Side-chain swaps in a minibinder against a fibronectin type-III domain

The binder covers a surface of adjacent β-strands and their flanking loops on a fibronectin type-III domain-containing protein from an Actinomycetes bacterium. The surface combines exposed backbone, aliphatic side chains and arginines. All structures and outcomes described here are model predictions, and none comes from an experiment.

Target sequence: MATVLLVAGVHAQAAPALAHSAEAGSRPAPATDVRASRGELGEPRTVVVRWTAPVDADVVPVKEYEIRIKRVKDDRVTSSGLIRVGWRQDSVELLLRRGTKYAFVVVPRTADGYSRRSTLSNAVRSQ

Starting binder, 67 residues: MTEEEVFRVGRFLARKYKDAENIPEEETVEMDGHLYSVQFSYDDDGDLIATVKPKDSSKIYAVYEND

Structure prediction before any mutation:
Amino acid sequence: MATVLLVAGVHAQAAPALAHSAEAGSRPAPATDVRASRGELGEPRTVVVRWTAPVDADVVPVKEYEIRIKRVKDDRVTSSGLIRVGWRQDSVELLLRRGTKYAFVVVPRTADGYSRRSTLSNAVRSQ
Amino acid sequence: MTEEEVFRVGRFLARKYKDAENIPEEETVEMDGHLYSVQFSYDDDGDLIATVKPKDSSKIYAVYEND
Repeated sequence: MATVLLVAGVHAQAAPALAHSAEAGSRPAPATDVRASRGELGEPRTVVVRWTAPVDADVVPVKEYEIRIKRVKDDRVTSSGLIRVGWRQDSVELLLRRGTKYAFVVVPRTADGYSRRSTLSNAVRSQ
Repeated sequence: MTEEEVFRVGRFLARKYKDAENIPEEETVEMDGHLYSVQFSYDDDGDLIATVKPKDSSKIYAVYEND
């Protein structure tokens, strides 16, 4: 009766908390909400990449973020370099090739290795 | 420093290491009184990129040898 509903409720309540605590040694959580925007008006080549730190960063400290730069041309997405920034950052301002379309993946690095990678950001043209 | 100065640092280092057997993970360079932290990576075409961060700026510049 009420016991069955409480058991289901408890399992449902525990599931969100267990998303990041599945096992010791599992890959750390990804950075999220990875977004790119063009720089201010009159700022050629400028792209700003923003992200949110992993939900488990207070338990599995981030050492640094690896920003993977992807060029988007026609129907291809290719690697166009990478940059590593410090763990305190949640954004970076990049000057890239003019008039080129880019998208980004952000990957935290921890003492336990790379976290799961983010999804690819929206694409922006560097202008 | 100016954007042109930063690109000059990047081009210089990209050219220096383009055919090198070993490339440092990071290099600190002083040029015209400014300090730069430079990291290296390759694109999918195999071209070397110098990512230049001037110590006195929050901006990072991705520079190829011919940029």

At the start, the binder's second strand runs along target residues Ser80 to Arg84, and its fourth strand pairs backbone to backbone with target Glu93 and Leu95. Its helix and C-terminal loop reach target Arg45 and Arg97, respectively. Every swap is made in the binder, and each mutant is built from and compared with the current lead, the best design up to that point.

(1) The predicted affinity conferred by D67E exceeds that of the starting design. Asp67, the binder's last residue, forms a salt bridge with target Arg97, whereas Glu67 packs against that arginine without the bridge. Binder Tyr64 also gains a hydrogen bond to the backbone of target Ser80. The longer side chain may place its negative charge more comfortably on this basic part of the surface, although the contacts give no clear explanation. This mutant becomes the current lead.

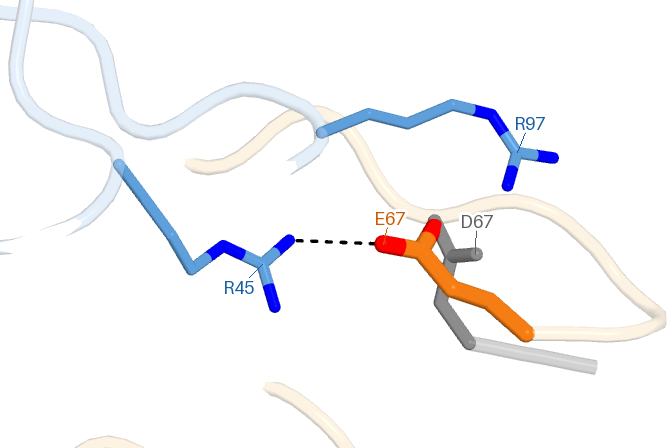
D67E near target Arg45 and Arg97, with the old side chain in gray, the new one in orange and target residues in blue. These views use one predicted model apiece and draw its polar contacts as dashes; the discussion ignores those that don't recur across predictions.

(2) Should E25F and D44E be adopted together, the target is expected to be held more tightly. In one binder loop, Phe25 trades the salt bridge between Glu25 and target Arg84 for packing on Leu82 and Arg84. In another, Glu44 keeps the backbone pairing of Asp44 with target Ser79, leaves Thr78, and adds a salt bridge to Arg71 and a hydrogen bond to Ser80. Binder Tyr42 now pairs with the backbone of target Gly81, and binder Ala62 reaches Arg45 and Leu96, while binder Ile49 and Tyr64 lose contacts with Ser80. Both the nonpolar cover of the ring and the longer reach of the acid could help, and their effects cannot be separated. Both swaps are carried forward.

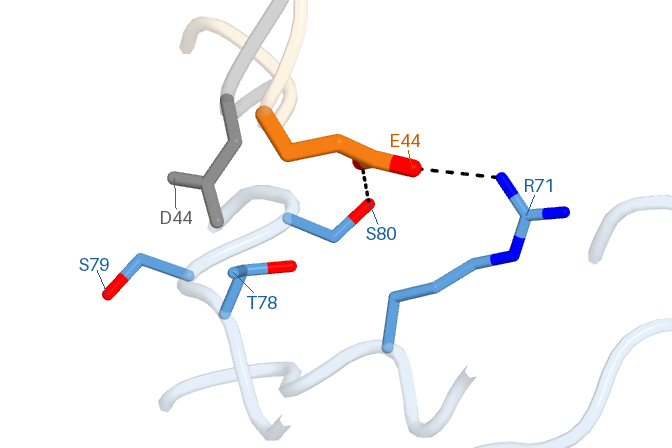
D44E with target Arg71, Thr78, Ser79 and Ser80, the old binder superimposed on the new pose.

(3) The E26K mutant's modelled grip on the target is about as tight as before. Glu26, in the binder's first strand, has no steady contact with the target, and Lys26 only grazes target Glu64. A charge reversal this far toward the edge of the interface appears to matter little. The current lead is retained.

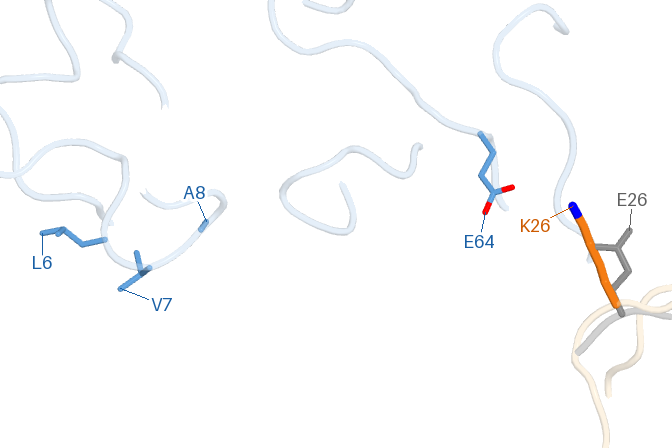
E26K with target Leu6, Val7, Ala8 and Glu64.

(4) Change: Q39F. Predicted effect on the binder's hold on the target: much looser. Gln39, in the second strand, packs on target Arg84 and hydrogen-bonds to its backbone. Phe39 touches Leu82, Ile83 and Arg84 but cannot make that bond. Farther along, binder Ser41, Tyr42 and Glu44 lose their bonds to the backbone of target Leu82, Gly81 and Ser79. The amide probably helps secure this strand pairing, and new contacts with target Thr78 and Ser80 do not make up for it. Gln39 stays.

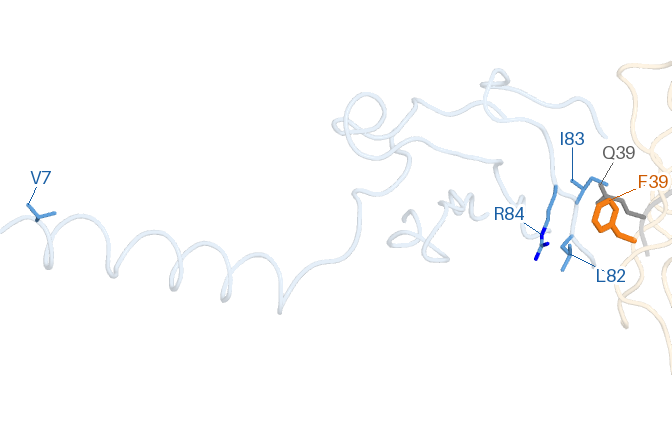
Q39F with target Val7, Leu82, Ile83 and Arg84.

(5) Of the two, the current lead and the E67L mutant, the better predicted binder is the lead, by a wide margin. In the lead as it now stands, Glu67 forms a salt bridge with target Arg45. Leucine cannot pair with that charge, and the mutant has no reliable modelled placement on the target. Loss of the acid is a plausible cause, and Glu67 is kept.

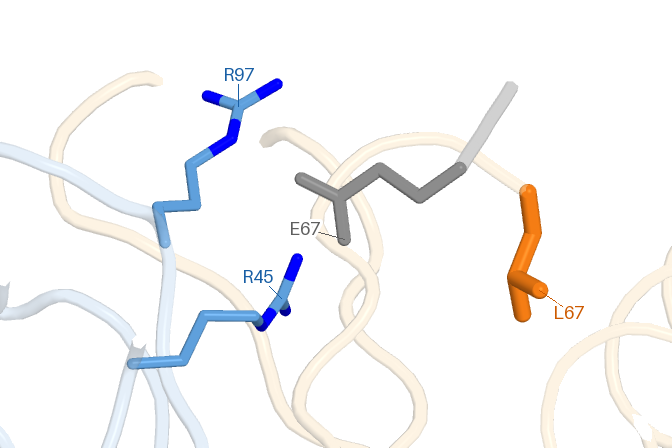
E67L near target Arg45 and Arg97, the mutant superimposed on the earlier design's pose.

(6) The computed affinity conferred by E3Q falls far below that of the current lead. Glu3, in the binder's helix, only brushes target Leu95, while Gln3 packs against it. Despite this and new contacts with target Thr78 and Ile83, the hydrogen bonds from binder Tyr42 to Gly81, Glu44 to Ser80 and Ala62 to Arg45 disappear. The negative charge may be useful near an arginine-rich surface, but the local contacts do not explain so large a loss. The swap is dropped.

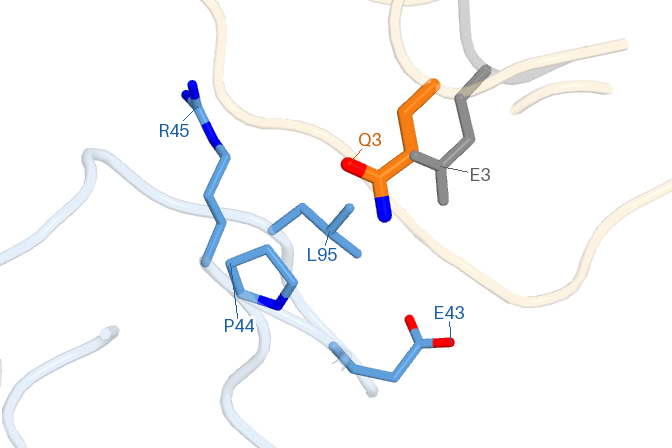
E3Q with target Glu43, Pro44, Arg45 and Leu95.

(7) With D43Y and Y61L together, the target is predicted to be held much more weakly. Asp43, in the second strand, rests on target Ser80, whereas Tyr43 spreads over Ile69, Arg71 and Ser79 to Gly81. In the fourth strand, Tyr61 packs on target Leu95, but Leu61 lies against Val92 and Leu94 and pairs with the Glu93 backbone. The binder sits in a different pose, so these contacts are not simple additions to the old interface. Either swap could be responsible, and neither is kept.

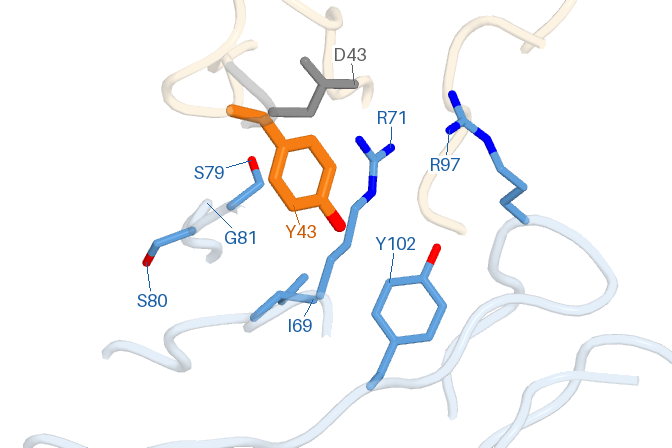
D43Y with target Ile69, Arg71, Ser79 to Gly81, Arg97 and Tyr102.

(8) The predicted grip of the F25Y, E26Y mutant is not appreciably tighter or looser than before. Tyr25 still packs on target Arg84 and adds hydrogen bonds to it and to Glu64, but gives up the contact that Phe25 makes with Leu82, which binder Ser41 picks up. Tyr26, like Glu26, finds no lasting partner. The polar gains may offset the lost packing, suggesting that either ring can serve at position 25. The current lead is unchanged.

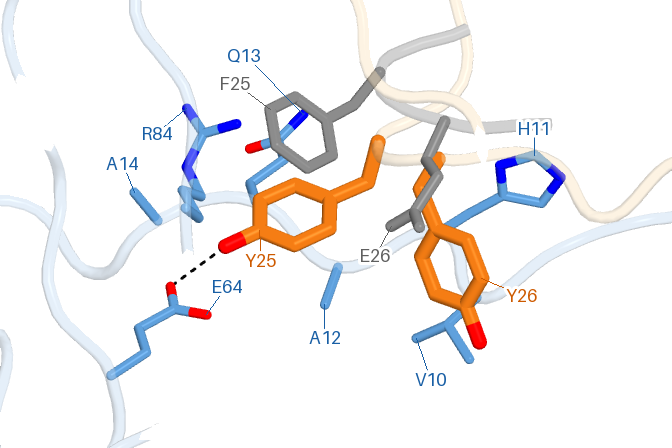
F25Y and E26Y with target Val10 to Ala14, Glu64 and Arg84.

(9) Change: E3Q with E44Q. Computed effect on the binder's hold: much looser. Gln3 again packs on target Leu95. Gln44 keeps the backbone pairing with target Ser79 and touches Thr78, but loses the Arg71 salt bridge and the Ser80 hydrogen bond. Binder Tyr42 and Ala62 also part from target Gly81 and Leu96, while Ile49 and Tyr64 return to Ser80. Removing the charge opposite Arg71 is likely to be unfavorable, but E3Q alone already causes a large loss, so the cost of E44Q is unknown. Both swaps are discarded.

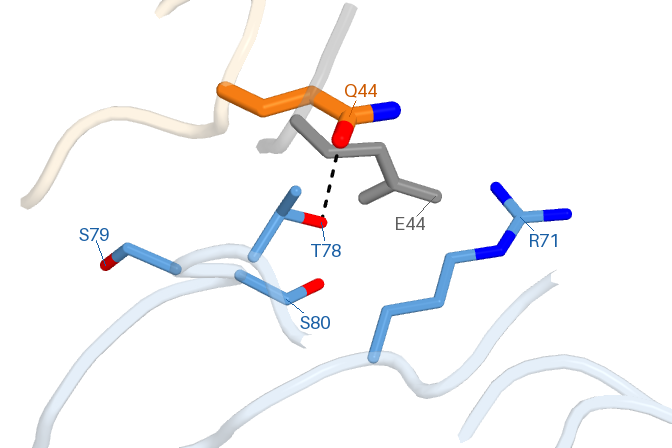
E44Q with target Arg71, Thr78, Ser79 and Ser80.

(10) Between the current lead and the E26D mutant, the prediction favors the lead as the better binder. Neither Glu26 nor Asp26 contacts the target steadily, so the interface offers no explanation. Aspartate is less suited to β-strands than glutamate, lysine or tyrosine, and it may unsettle the binder's own first strand. Glu26 remains.

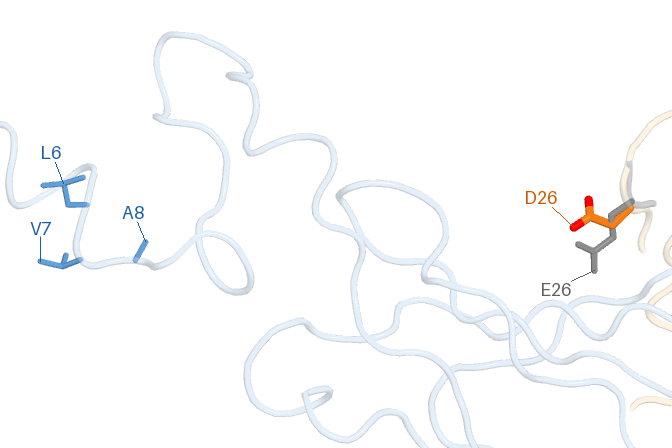
E26D with target Leu6, Val7 and Ala8.

(11) The predicted affinity conferred by E26M and E44H trails that of the current lead by a long way. No dependable pose emerges. Glu26 has no steady target contact to lose, whereas Glu44 bridges to target Arg71, an interaction that a mostly neutral histidine cannot reproduce. This makes position 44 the likelier cause, though neither swap is tested alone. Neither is carried forward.

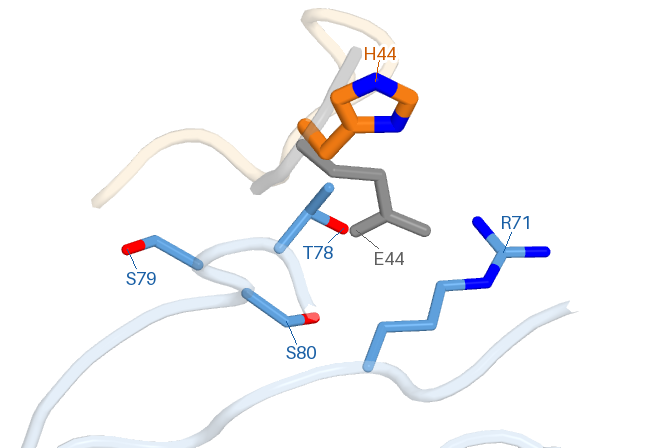
E44H with target Arg71, Thr78, Ser79 and Ser80.

(12) Should Q39E and K59Y be adopted, the target is expected to be held far more weakly. The mutant's position on the target is uncertain. In the lead, Gln39 bonds to the backbone of target Arg84, and Lys59, in the loop before the fourth strand, lies against target Glu93 and Leu95. Glutamate lacks the amide's hydrogen-bond donor, and tyrosine removes a positive charge beside an acid. Either change could account for the loss, and the lead stands.

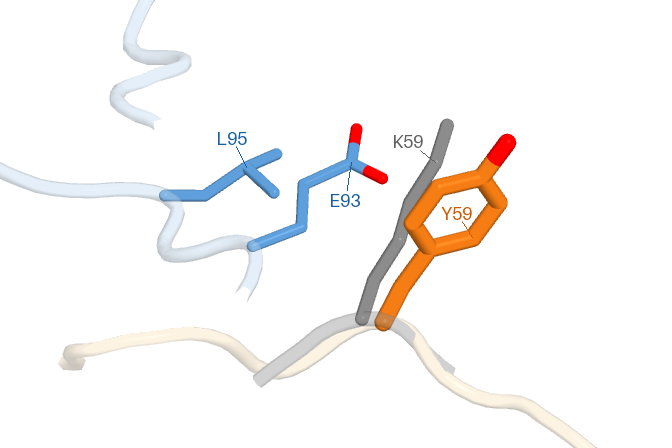
K59Y with target Glu93 and Leu95, the mutant superimposed on the earlier design's pose.

(13) The modelled grip of the D43I, Y61I mutant is much looser than that of the current lead. It settles into no trustworthy pose. The swaps replace the small acid on target Ser80 and the aromatic ring on target Leu95 with branched aliphatic groups. As in mutant 7, at least one of the original side chains seems important, but the paired design does not show which. Asp43 and Tyr61 are retained.

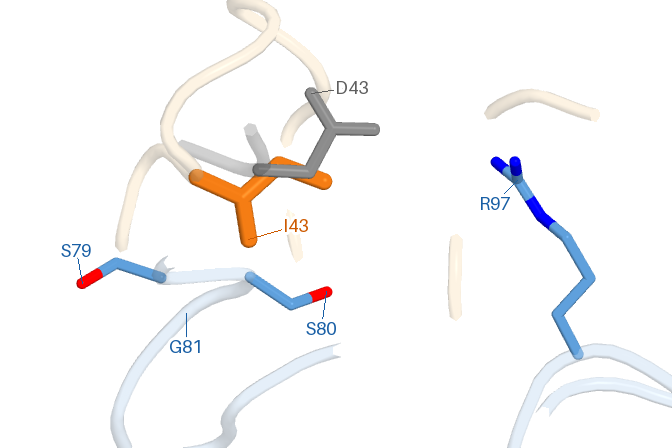
D43I with target Ser79, Ser80, Gly81 and Arg97.

(14) Change: I49S. Predicted effect on the binder's hold: far looser. Ile49, in the third strand, has only glancing contact with target Ser80 and Gly81, yet the serine mutant cannot be placed with confidence. Such light contact hardly explains the result. Isoleucine may instead support the binder's sheet, which a small polar residue would do less well. Ile49 is kept.

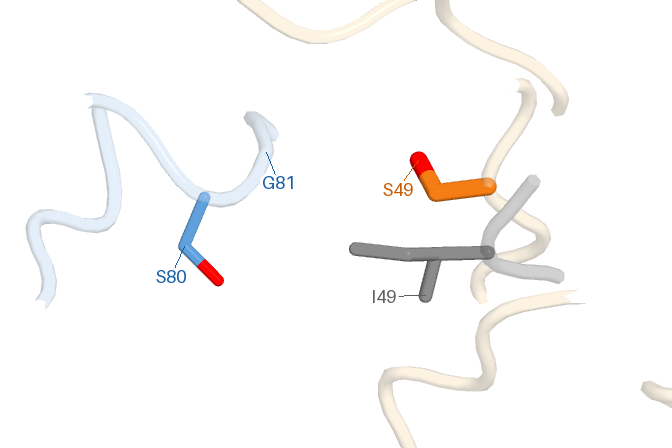
I49S with target Ser80 and Gly81.

(15) Of the current lead and the E26Y, E67A mutant, the lead is predicted to be much the better binder. The mutant yields no convincing complex. Tyr26 is tolerated alongside F25Y in mutant 8, whereas Ala67, like Leu67, removes the acid that pairs with target Arg45. The comparison points toward position 67 without isolating it. Both swaps are set aside.

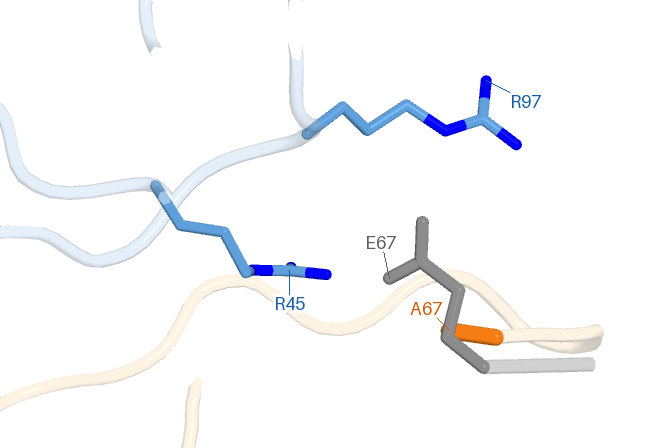
E67A near target Arg45 and Arg97, the mutant superimposed on the earlier design's pose.

(16) The computed affinity conferred by Q39V and K53Y is far below that of the current lead. Val39 loses the contacts of Gln39 with target Arg84. In the third strand, where Lys53 has no steady partner, Tyr53 packs on target Ile83 and Arg84 and takes over the hydrogen bond to the Arg84 backbone. Binder Lys59 also gains a salt bridge to target Glu93. Even so, binder Ser41 and Tyr42 lose their bonds to target Leu82 and Gly81, as they do with Q39F. The resemblance suggests that Gln39 is hard to replace, although Tyr53 may contribute to the loss. The lead is unchanged.

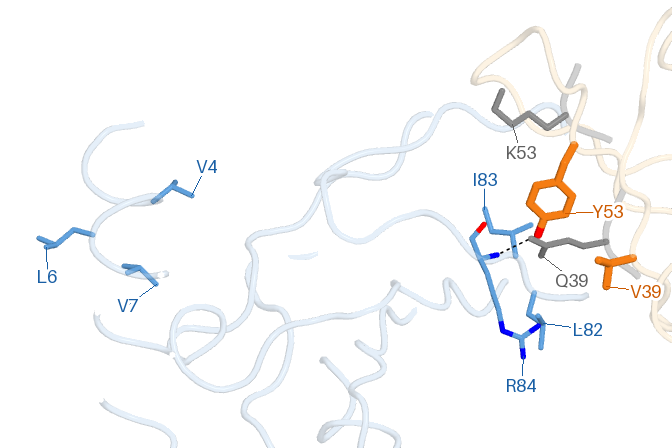
K53Y and Q39V with target Val4, Leu6, Val7, Leu82, Ile83 and Arg84.

(17) Should T51W be adopted, the target is predicted to be held much more tightly. Thr51, in the third strand, touches only target Ile83, while Trp51 spans Ile69, Ile83 and Leu96. The large indole probably buries a hydrophobic patch that threonine is too small to cover. Binder Gln39 and Ser41 gain packing on target Ile83 and Leu82, and binder Glu44 adds a salt bridge to Arg97. The losses are the contact of binder Ile60 with target Leu94 and the bond from binder Ala62 to Arg45. This mutant becomes the current lead.

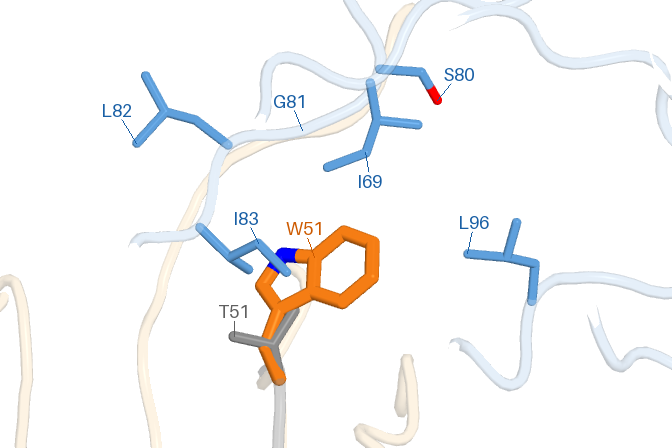
T51W with target Ile69, Ser80 to Ile83 and Leu96.

The best design overall is mutant 17, which carries E25F, D44E, T51W and D67E. It is predicted to bind far better than the starting design, and its interface is modelled with confidence.

Final binder: MTEEEVFRVGRFLARKYKDAENIPFEETVEMDGHLYSVQFSYDEDGDLIAWVKPKDSSKIYAVYENE

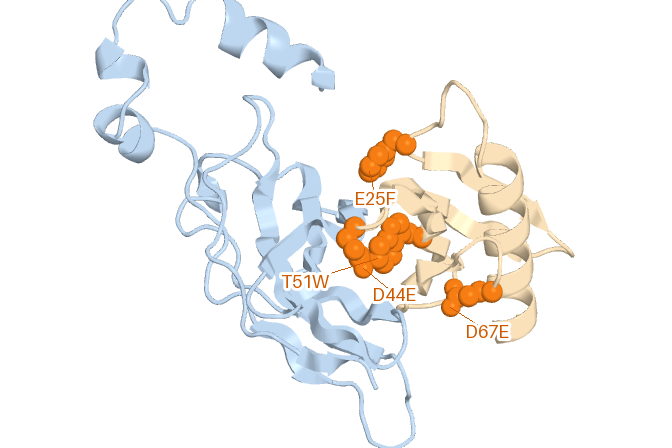
The whole final complex, with the target in pale blue, the binder in pale orange and the side chains that differ from the start as orange spheres.

On this target, the predictions favor a hydrophobic center held between paired strands. A large aromatic at binder position 51, here tryptophan, covers target Ile69, Ile83 and Leu96 and gives the largest gain. On one side, binder Gln39, Ser41, Tyr42 and Glu44 bond to the target backbone between Ser79 and Arg84, with phenylalanine or tyrosine at position 25 resting on Arg84. On the other, binder Ile60 and Ala62 pair with target Glu93 and Leu95, supported by Lys59 and Tyr61.

Around this center, the predictions favor acids facing the target's arginines: binder Glu67 toward Arg45, Glu44 toward Arg71 and Arg97, and Asp43 toward Arg97. The evidence is most direct at position 67, since positions 43 and 44 change only in paired swaps. The models also argue against neutralizing binder Glu3, replacing Ile49 with serine or placing aspartate at position 26, although these residues have little contact with the target. Above all, they disfavor added packing that comes at the expense of strand pairing, as with phenylalanine at position 39.